Researcher: How does a small protein grip a site that combines an exposed strand edge, oily side chains and an acidic helix? The target is a STAS domain-containing protein from Nocardioides.

Target sequence: MSVLSPPPRRPPDLVLGSTPDLVGDDTPGSPGFLLDVRIRFTPSLPVVRLGGELDLDSVHLLTDALDSLNVAHCPADLVLLDLTGVTFCDVAGLRGIDRGAEALARSGRELLLYHVPTCVERLMRLTGIGAGLQQR

Starting minibinder: PPRRRRREEVEILVELEDGSRYGVTVVIERDREGNVVELRLVARAGSVRLVQRIAFEGATDEQIELLARFRARRLARRVAEEEAEAERRR

Modelled complex:
């Protein structure tokens, strides 16, 4: 697996194996996925797109996705969070967006919200959480 | 031609700070041009099984390697936590 050449950390316990075809679970939205996450790496504006329910149980997927930009050494200073597919959001989910923006800011990046659905917009108005987030 | 995607599977062994070790299966899906379009990660500990799927566009192979290691570590930590919680409820 030459594509998995070690990064600077070089963990010595990494185990690589070849395996035959794995069939089955390729359908998006299977019962095991509460929040769908897609990441598009572009040179100027990476996009993290969410679909489904953003809540206490799923917010770690958002956090991990935003952290992935630093882990992958993405050079962009602006990140688009596409909320078009979010069908439900609670206070924990909204706080996750807010914390994600703060974490990005610490690494010199700005978060831009895109297509904020009514469920999120109403929650922002009612709670005041996320009031400083830029929206598109 | 049909939109055939290749799937390959690798195992990443994650060692947590307490010395426990977890195998995380990473299923890598590539398009016909060889670009990674999806990672699916599976971790198990005891009766606990966690699955995570992330779609990608435009990631280089080097970025995918870094992401796979990062995500595997996070998923291993989560499966360990859920196993420990399940044991306390036994």
């Amino acid at each position: 697996m030459s594509v998995l050449s070690p990064p600077p950390r070089r963990p010595p316990d990494l185990v690589l194996g070849s395996t035959p075809d794995l069939v089955g679970d390729d359908t998006p939205g299977s019962p095991g996925f509460l929040l769908d996450v897609r990441i598009r790496f572009t040179p100027s504006l990476p996009v993290v797109r969410l679909g489904g329910e953003l809540d206490l149980d799923s917010v770690h997927l958002l956090t991990d996705a935003l952290d992935s930009l630093n882990v992958a050494h993405c050079p962009a200073d602006l990140v688009l969070l596409d909320l078009t597919g979010v069908t439900f959001c609670d206070v924990a989910g909204l706080r996750g967006i807010d914390r994600g923006a703060e974490a990005l800011a610490r690494s010199g990046r700005e978060l831009l919200l895109y297509h904020v659905p009514t469920c999120v917009e109403r929650l922002m108005r009612l709670t005041g959480i996320g009031a400083g987030l830029q929206q598109r | 031609p049909p939109r055939r995607r290749r799937r390959e599977e690798v195992e990443i062994l994650v060692e947590l700070e307490d010395g426990s070790r977890y195998g995380v299966t990473v299923v890598i899906e590539r398009d016909r041009e060889g670009n990674v379009v999806e990672l699916r990660l599976v971790a198990r500990a005891g009766s606990v099984r966690l699955v995570q799927r992330i779609a990608f566009e435009g990631a280089t192979d080097e970025q995918i390697e870094l992401l796979a290691r990062f995500r595997a570590r996070r998923l291993a930590r989560r499966v360990a936590e859920e196993e420990a919680e399940a044991e306390r409820r036994r």

Modeller: All structures and binding outcomes here come from computed models, not measurements. The binder's fourth strand pairs with the target strand running from Val37 to Phe41, while its helix lies against the target helix carrying Asp64 and Asp67.

Researcher: Is the binder mutation Ile54→Leu predicted to be better, worse or a tie?

Modeller: Far worse. Ile54, on the pairing strand, rests against target Ile39, and with leucine no reliable pose emerges. The two residues are the same size, so shape or isoleucine's preference for strands may matter.

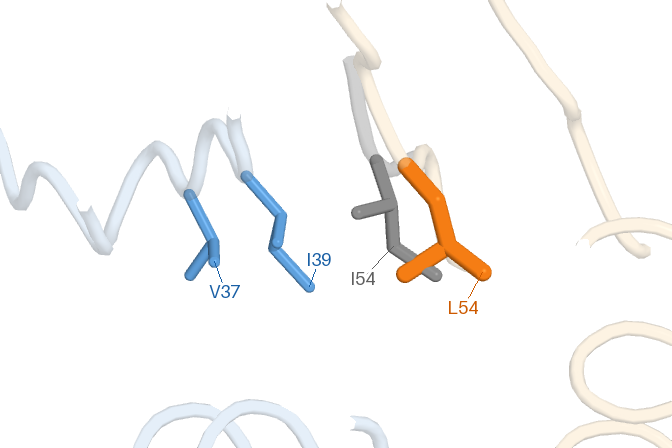
Ile54→Leu laid onto the earlier pose near Val37 and Ile39, with the old side chain gray, the new one orange and target residues blue. Here and below, any dashes link polar atoms that lie close in one sampled model; the text follows the consensus of the predictions, so the two can differ.

Researcher: Is binding preserved with Arg74→Tyr?

Modeller: No, it is predicted to fall sharply. Arg74 reaches from the binder's helix to form salt bridges with target Asp64 and Asp67. Tyrosine has no positive charge to offer them, which probably explains why this candidate cannot be placed confidently.

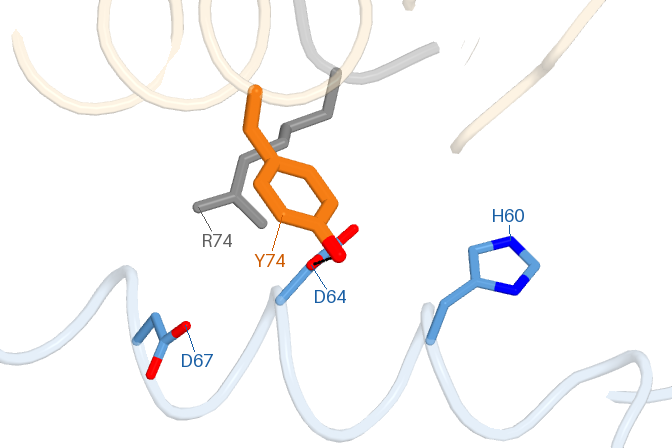
Arg74→Tyr near target His60, Asp64 and Asp67.

Researcher: What would you anticipate from Glu8→Leu?

Modeller: Essentially no predicted change. Glu8, on the first strand, has no steady target contact. The pose shifts, but leucine only grazes target Val3, so we keep the starting design.

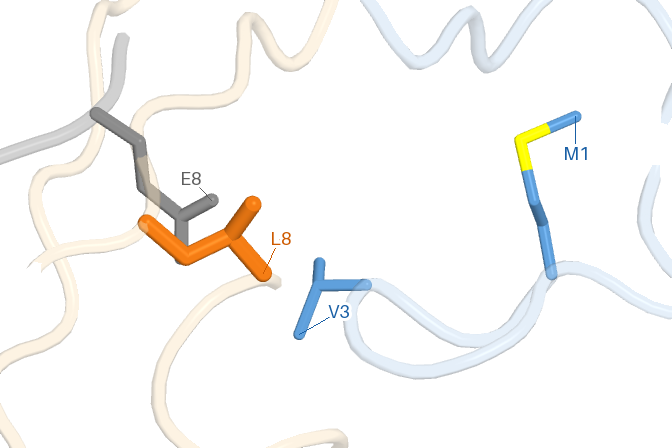
Glu8→Leu near target Met1 and Val3.

Researcher: Should I worry about Leu13→Met + Ala59→Met?

Modeller: Yes, predicted binding is much worse, and the pose becomes uncertain. Leu13, on the first strand, had no regular partner, while Ala59 sits in a loop against target Phe41. Methionine might crowd that ring, but the mutations' effects cannot be separated.

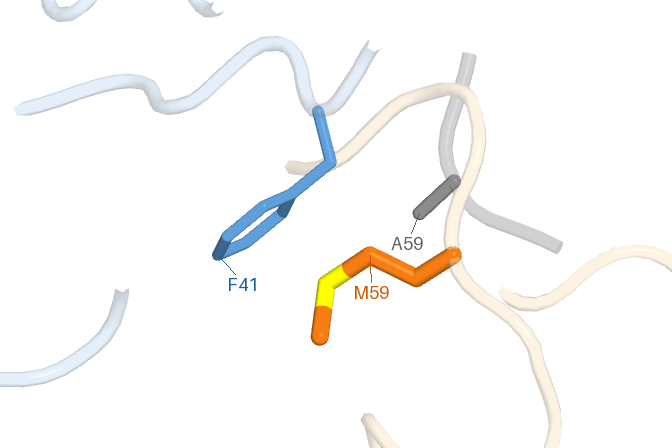
Ala59→Met beside target Phe41.

Researcher: Does Glu57→Arg bind worse?

Modeller: Yes, the prediction is worse, with no dependable pose. Glu57 makes backbone hydrogen bonds with target Ile39 and Phe41 and lies against target Arg40. Arginine keeps the same backbone groups, so repulsion between neighbouring positive charges is a plausible cause.

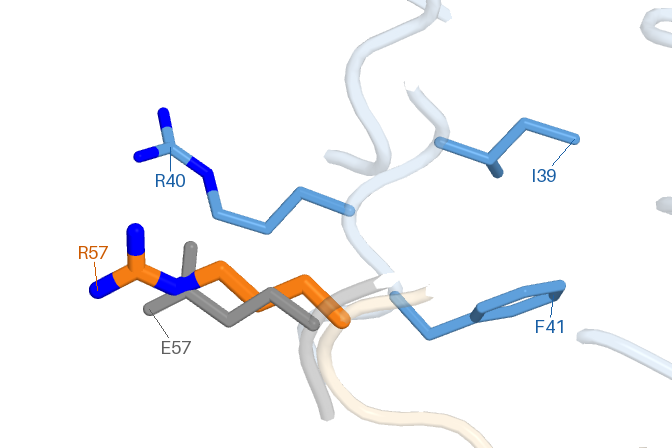
Glu57→Arg laid onto the earlier pose beside target Ile39, Arg40 and Phe41.

Researcher: How would you rate Glu8→Ile + Leu66→Tyr?

Modeller: Far worse in the prediction, which settles on no clear arrangement. Glu8 had no stable contact, and Leu66, on the helix, brushed target Val71 and His73. Tyrosine may fit poorly there, but isoleucine could also be responsible.

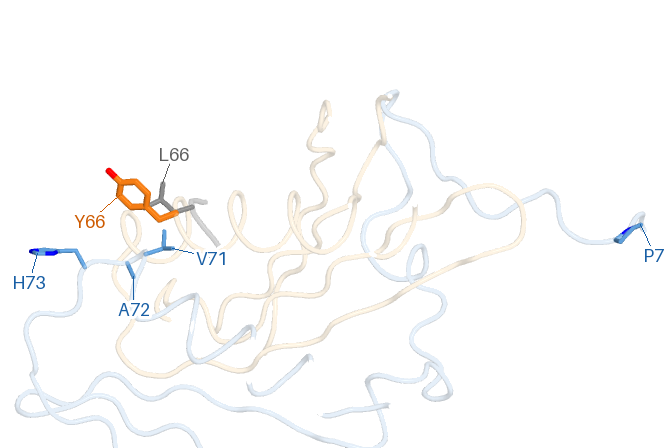
Leu66→Tyr near target Pro7, Val71, Ala72 and His73.

Researcher: Does binding survive Ala55→Gly?

Modeller: Yes, and it is predicted to improve greatly. Glycine keeps alanine's backbone hydrogen bonds to target Val37 and Ile39 but gives up the contact with target Arg38. The pose shifts, and binder Arg71 loses its hydrogen bond to target Ser68. Glycine usually destabilizes strands, yet here removing a methyl group may let the paired strands settle more comfortably. This becomes the working design.

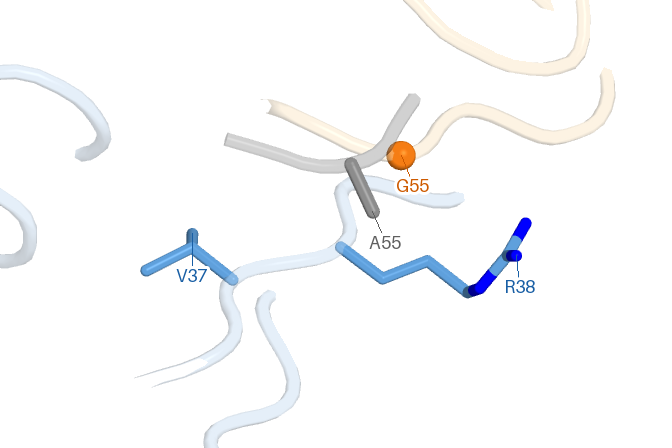
Ala55→Gly beside target Val37 and Arg38.

Researcher: What do you expect from Arg30→Ile?

Modeller: A predicted decline. Neither residue at this second-strand position holds on to the target. In the shifted pose, binder Arg49 gains a salt bridge to target Asp25 and binder Arg74 packs against target Asp64, so the contacts do not explain the loss.

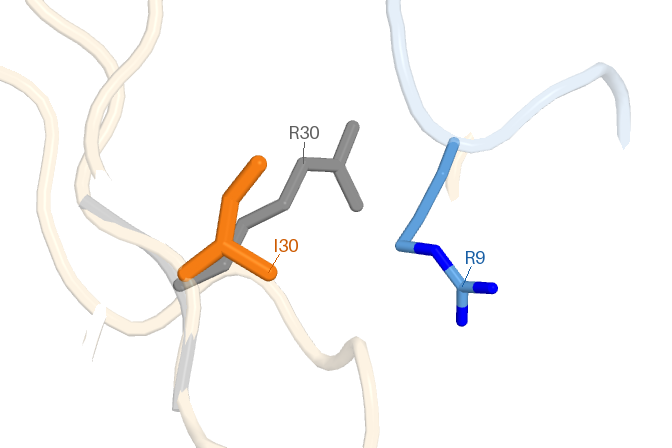
Arg30→Ile near target Arg9, with the old binder laid onto the new pose.

Researcher: Could Glu9→Arg + Arg69→Glu wreck binding?

Modeller: No, the pair is predicted to enhance it. Neither original residue had a steady contact. Now Arg9, on the first strand, skims target Thr19, while Glu69, on the helix, still has no partner. As the pose moves, binder Arg74 packs against target Asp64 and binder Arg78 hydrogen-bonds to target His60. The benefit may be indirect, and neither mutation can take sole credit. Both join the working design.

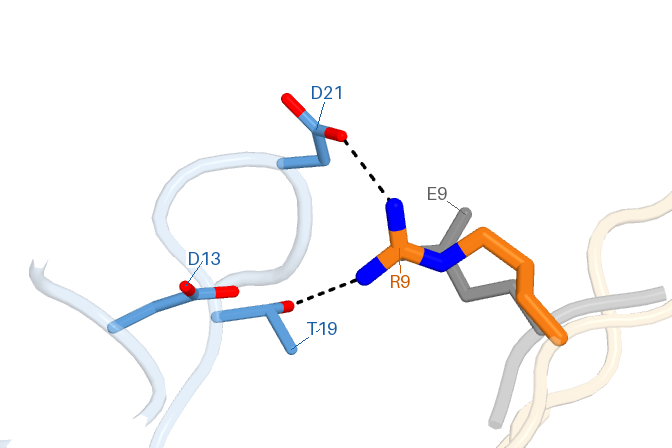
Glu9→Arg near target Asp13, Thr19 and Asp21, with the old binder laid onto the new pose.

Researcher: Does Arg71→Met weaken binding?

Modeller: No, predicted binding is better. Both side chains lie against target Asp64, but arginine's salt bridge from the starting design is already gone, so an uncharged chain may suit this spot. The pose adjusts, bringing binder Gln63 against target Phe41 and binder Leu66 against target Val71 and His73. Binder Leu67 loses target Val71, and binder Arg78 loses its hydrogen bond to target His60. Met71 is carried forward.

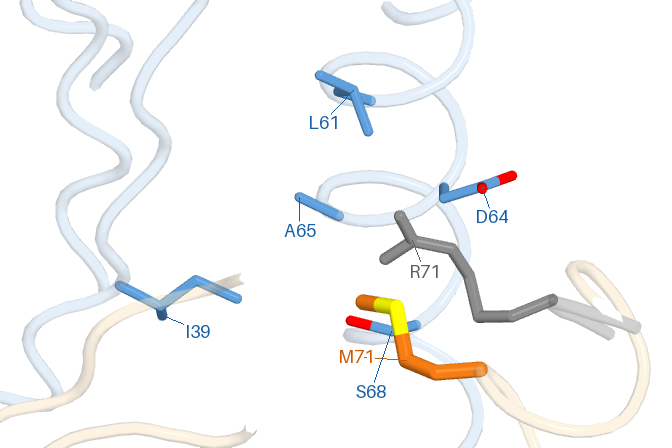
Arg71→Met among target Ile39, Leu61, Asp64, Ala65 and Ser68.

Researcher: Is Val10→Ala better, worse or level?

Modeller: A predicted tie. The pose moves, but neither side chain at this first-strand position engages the target consistently. The working design stands.

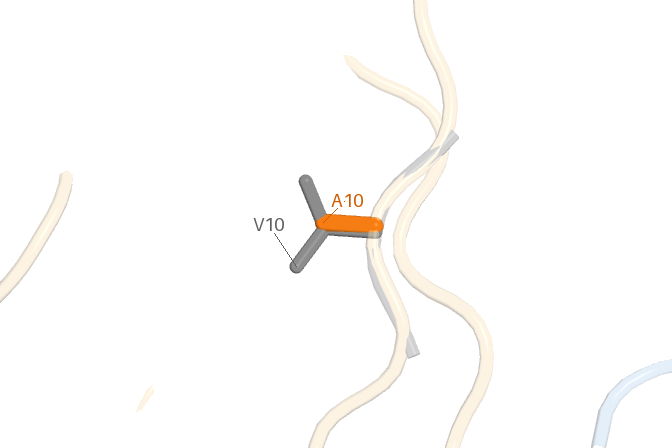
Val10→Ala with the old binder laid onto the new pose and no target residue close enough to draw.

Researcher: Is binding retained with Glu69→Met?

Modeller: Yes, it is essentially preserved in the model, despite a shift in pose. Neither residue has a lasting target contact, which suggests that the earlier gain does not require a negative charge here. Glu69 stays.

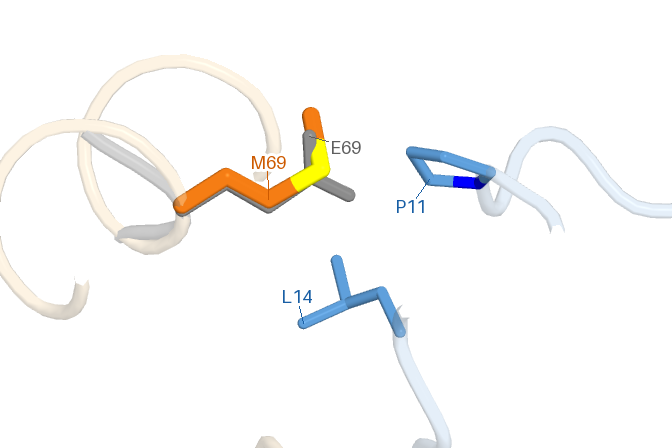
Glu69→Met near target Pro11 and Leu14, with the old binder laid onto the new pose.

Researcher: What outcome do you foresee for Arg49→Glu?

Modeller: Little computed change. Arg49, on the fourth strand, only brushes target Asp21 and Leu22, and glutamate loses that touch as the pose shifts. Such a marginal contact seems dispensable, though this candidate gains nothing.

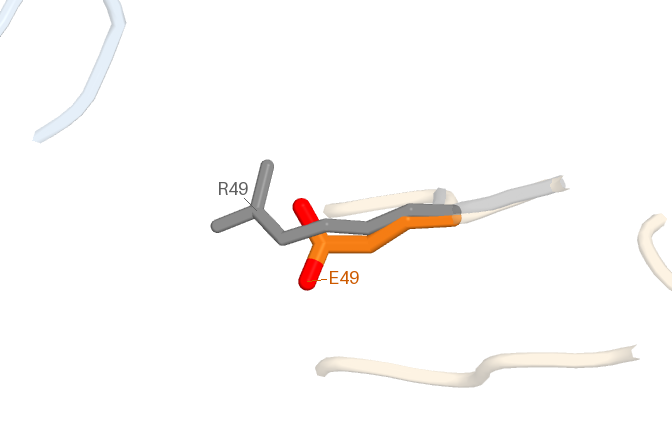
Arg49→Glu with the old binder laid onto the new pose and no target residue within drawing range.

Researcher: Should Gly55→Ala + Arg74→Leu concern me?

Modeller: Yes, binding is predicted to worsen greatly. In a shifted pose, alanine keeps the backbone bonds and again presses on target Arg38. Leucine touches target Asp64 but cannot reproduce arginine's salt bridges to it and Asp67. Earlier candidates suggest that both mutations could contribute.

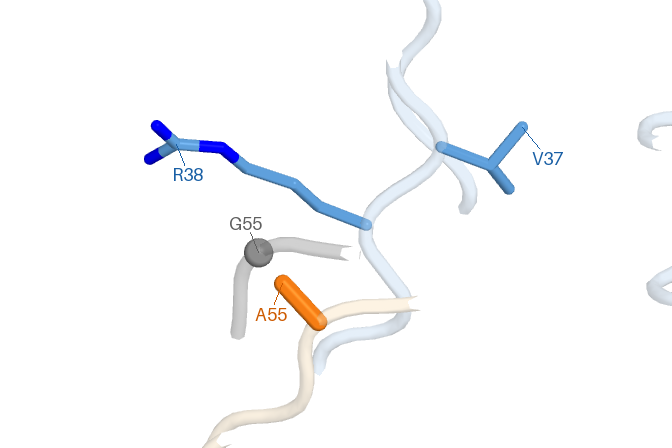
Gly55→Ala beside target Val37 and Arg38.

Researcher: Will Arg53→Ser + Arg74→Ala bind worse?

Modeller: Yes, far worse by prediction. Arg53, on the pairing strand, loses a faint contact with target Asp26. Ala74 scarcely reaches target Asp64, and the salt bridges disappear. The pose changes, separating binder Leu66 from target His73 and binder Met71 from target Asp64. Losing Arg74 is the likelier cause, though this pair does not isolate it.

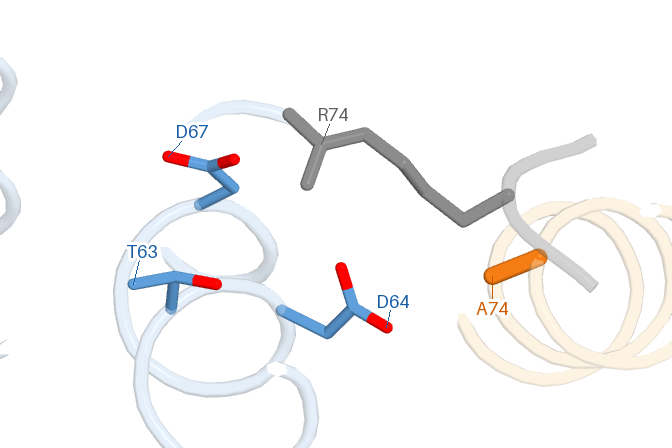
Arg74→Ala near target Thr63, Asp64 and Asp67.

Researcher: Where does Gly55→Ile land: better, worse or even?

Modeller: Far worse, as modelled. The backbone bonds to target Val37 and Ile39 persist, but isoleucine pushes against target Arg38. The binder shifts, its Arg53 gaining a salt bridge to target Asp36 and its Met71 leaving target Asp64. Alanine and isoleucine both trail glycine, suggesting there is little room for a side chain.

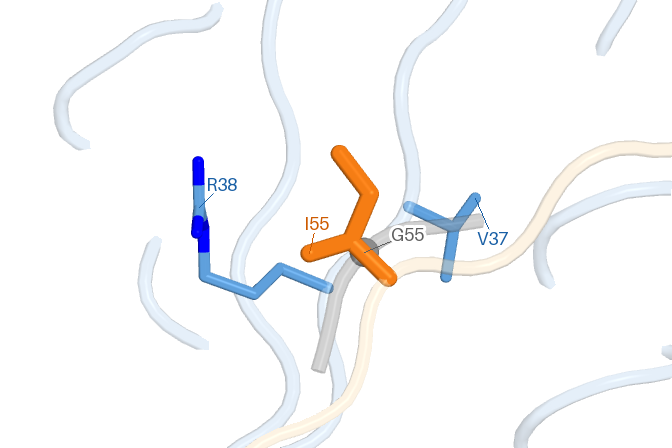
Gly55→Ile beside target Val37 and Arg38.

Researcher: Does binding hold up with Val51→Ile + Ile54→Trp?

Modeller: Yes, it is predicted to be about the same, so neither mutation is kept. On the pairing strand, Ile51 rests on target Phe33, which valine only grazed. Trp54 keeps target Val37 and Ala65 but trades Ile39 for Leu61 and Asp64. In the new pose, binder Arg53 pairs with target Asp36 and binder Leu67 regains target Val71, while binder Gln63 leaves target Phe41 and binder Leu66 leaves target Val71 and His73. Gains and losses may cancel. Position 54 accepts bulk in this setting, so leucine's result in the starting design is not evidence that only isoleucine fits.

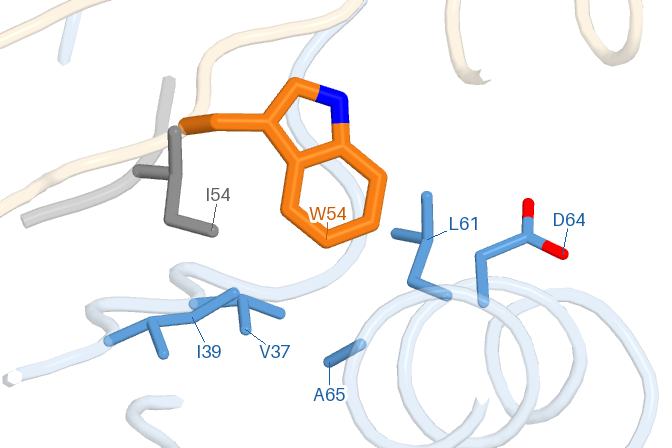
Ile54→Trp among target Val37, Ile39, Leu61, Asp64 and Ala65.

Researcher: Which design comes out best overall?

Modeller: The one carrying Glu9→Arg + Ala55→Gly + Arg69→Glu + Arg71→Met. It has a confidently modelled interface and is predicted to bind far better than the start.

Final sequence: PPRRRRRERVEILVELEDGSRYGVTVVIERDREGNVVELRLVARAGSVRLVQRIGFEGATDEQIELLAEFMARRLARRVAEEEAEAERRR

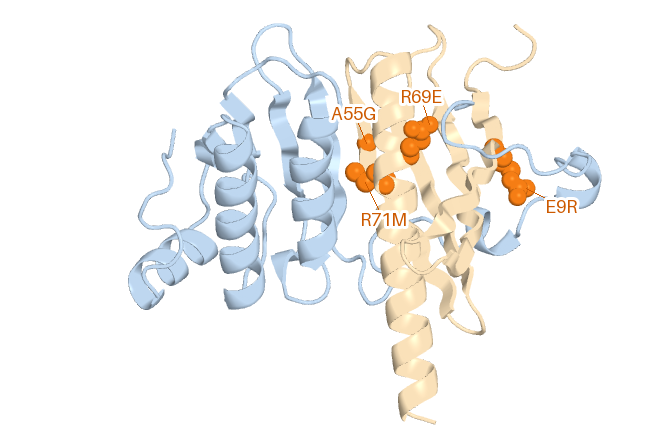
The final complex, with the target pale blue, the binder pale orange and side chains that differ from the start as orange spheres.

Researcher: So what does this target want from a binder?

Modeller: The predictions favor a strand that pairs with target Val37, Ile39 and Phe41, with glycine at binder position 55 and glutamate at 57 beside target Arg40. Hydrophobic Ile54 and Phe56 cover target Ile39, and small Ala59 meets target Phe41.

On the binder's helix, they favor Arg74 facing target Asp64 and Asp67, with uncharged Met71 alongside. Binder Arg78 also bridges to target Asp64, while binder Gln63, Leu66, Leu67 and Phe70 cover the target's surface from Asp67 to His73.

They disfavor alanine or isoleucine at binder position 55, arginine at 57, leucine at 54 and losing the charge at 74. Positions without steady contacts often tolerate change, but Arg30→Ile shows that even these can cost predicted binding.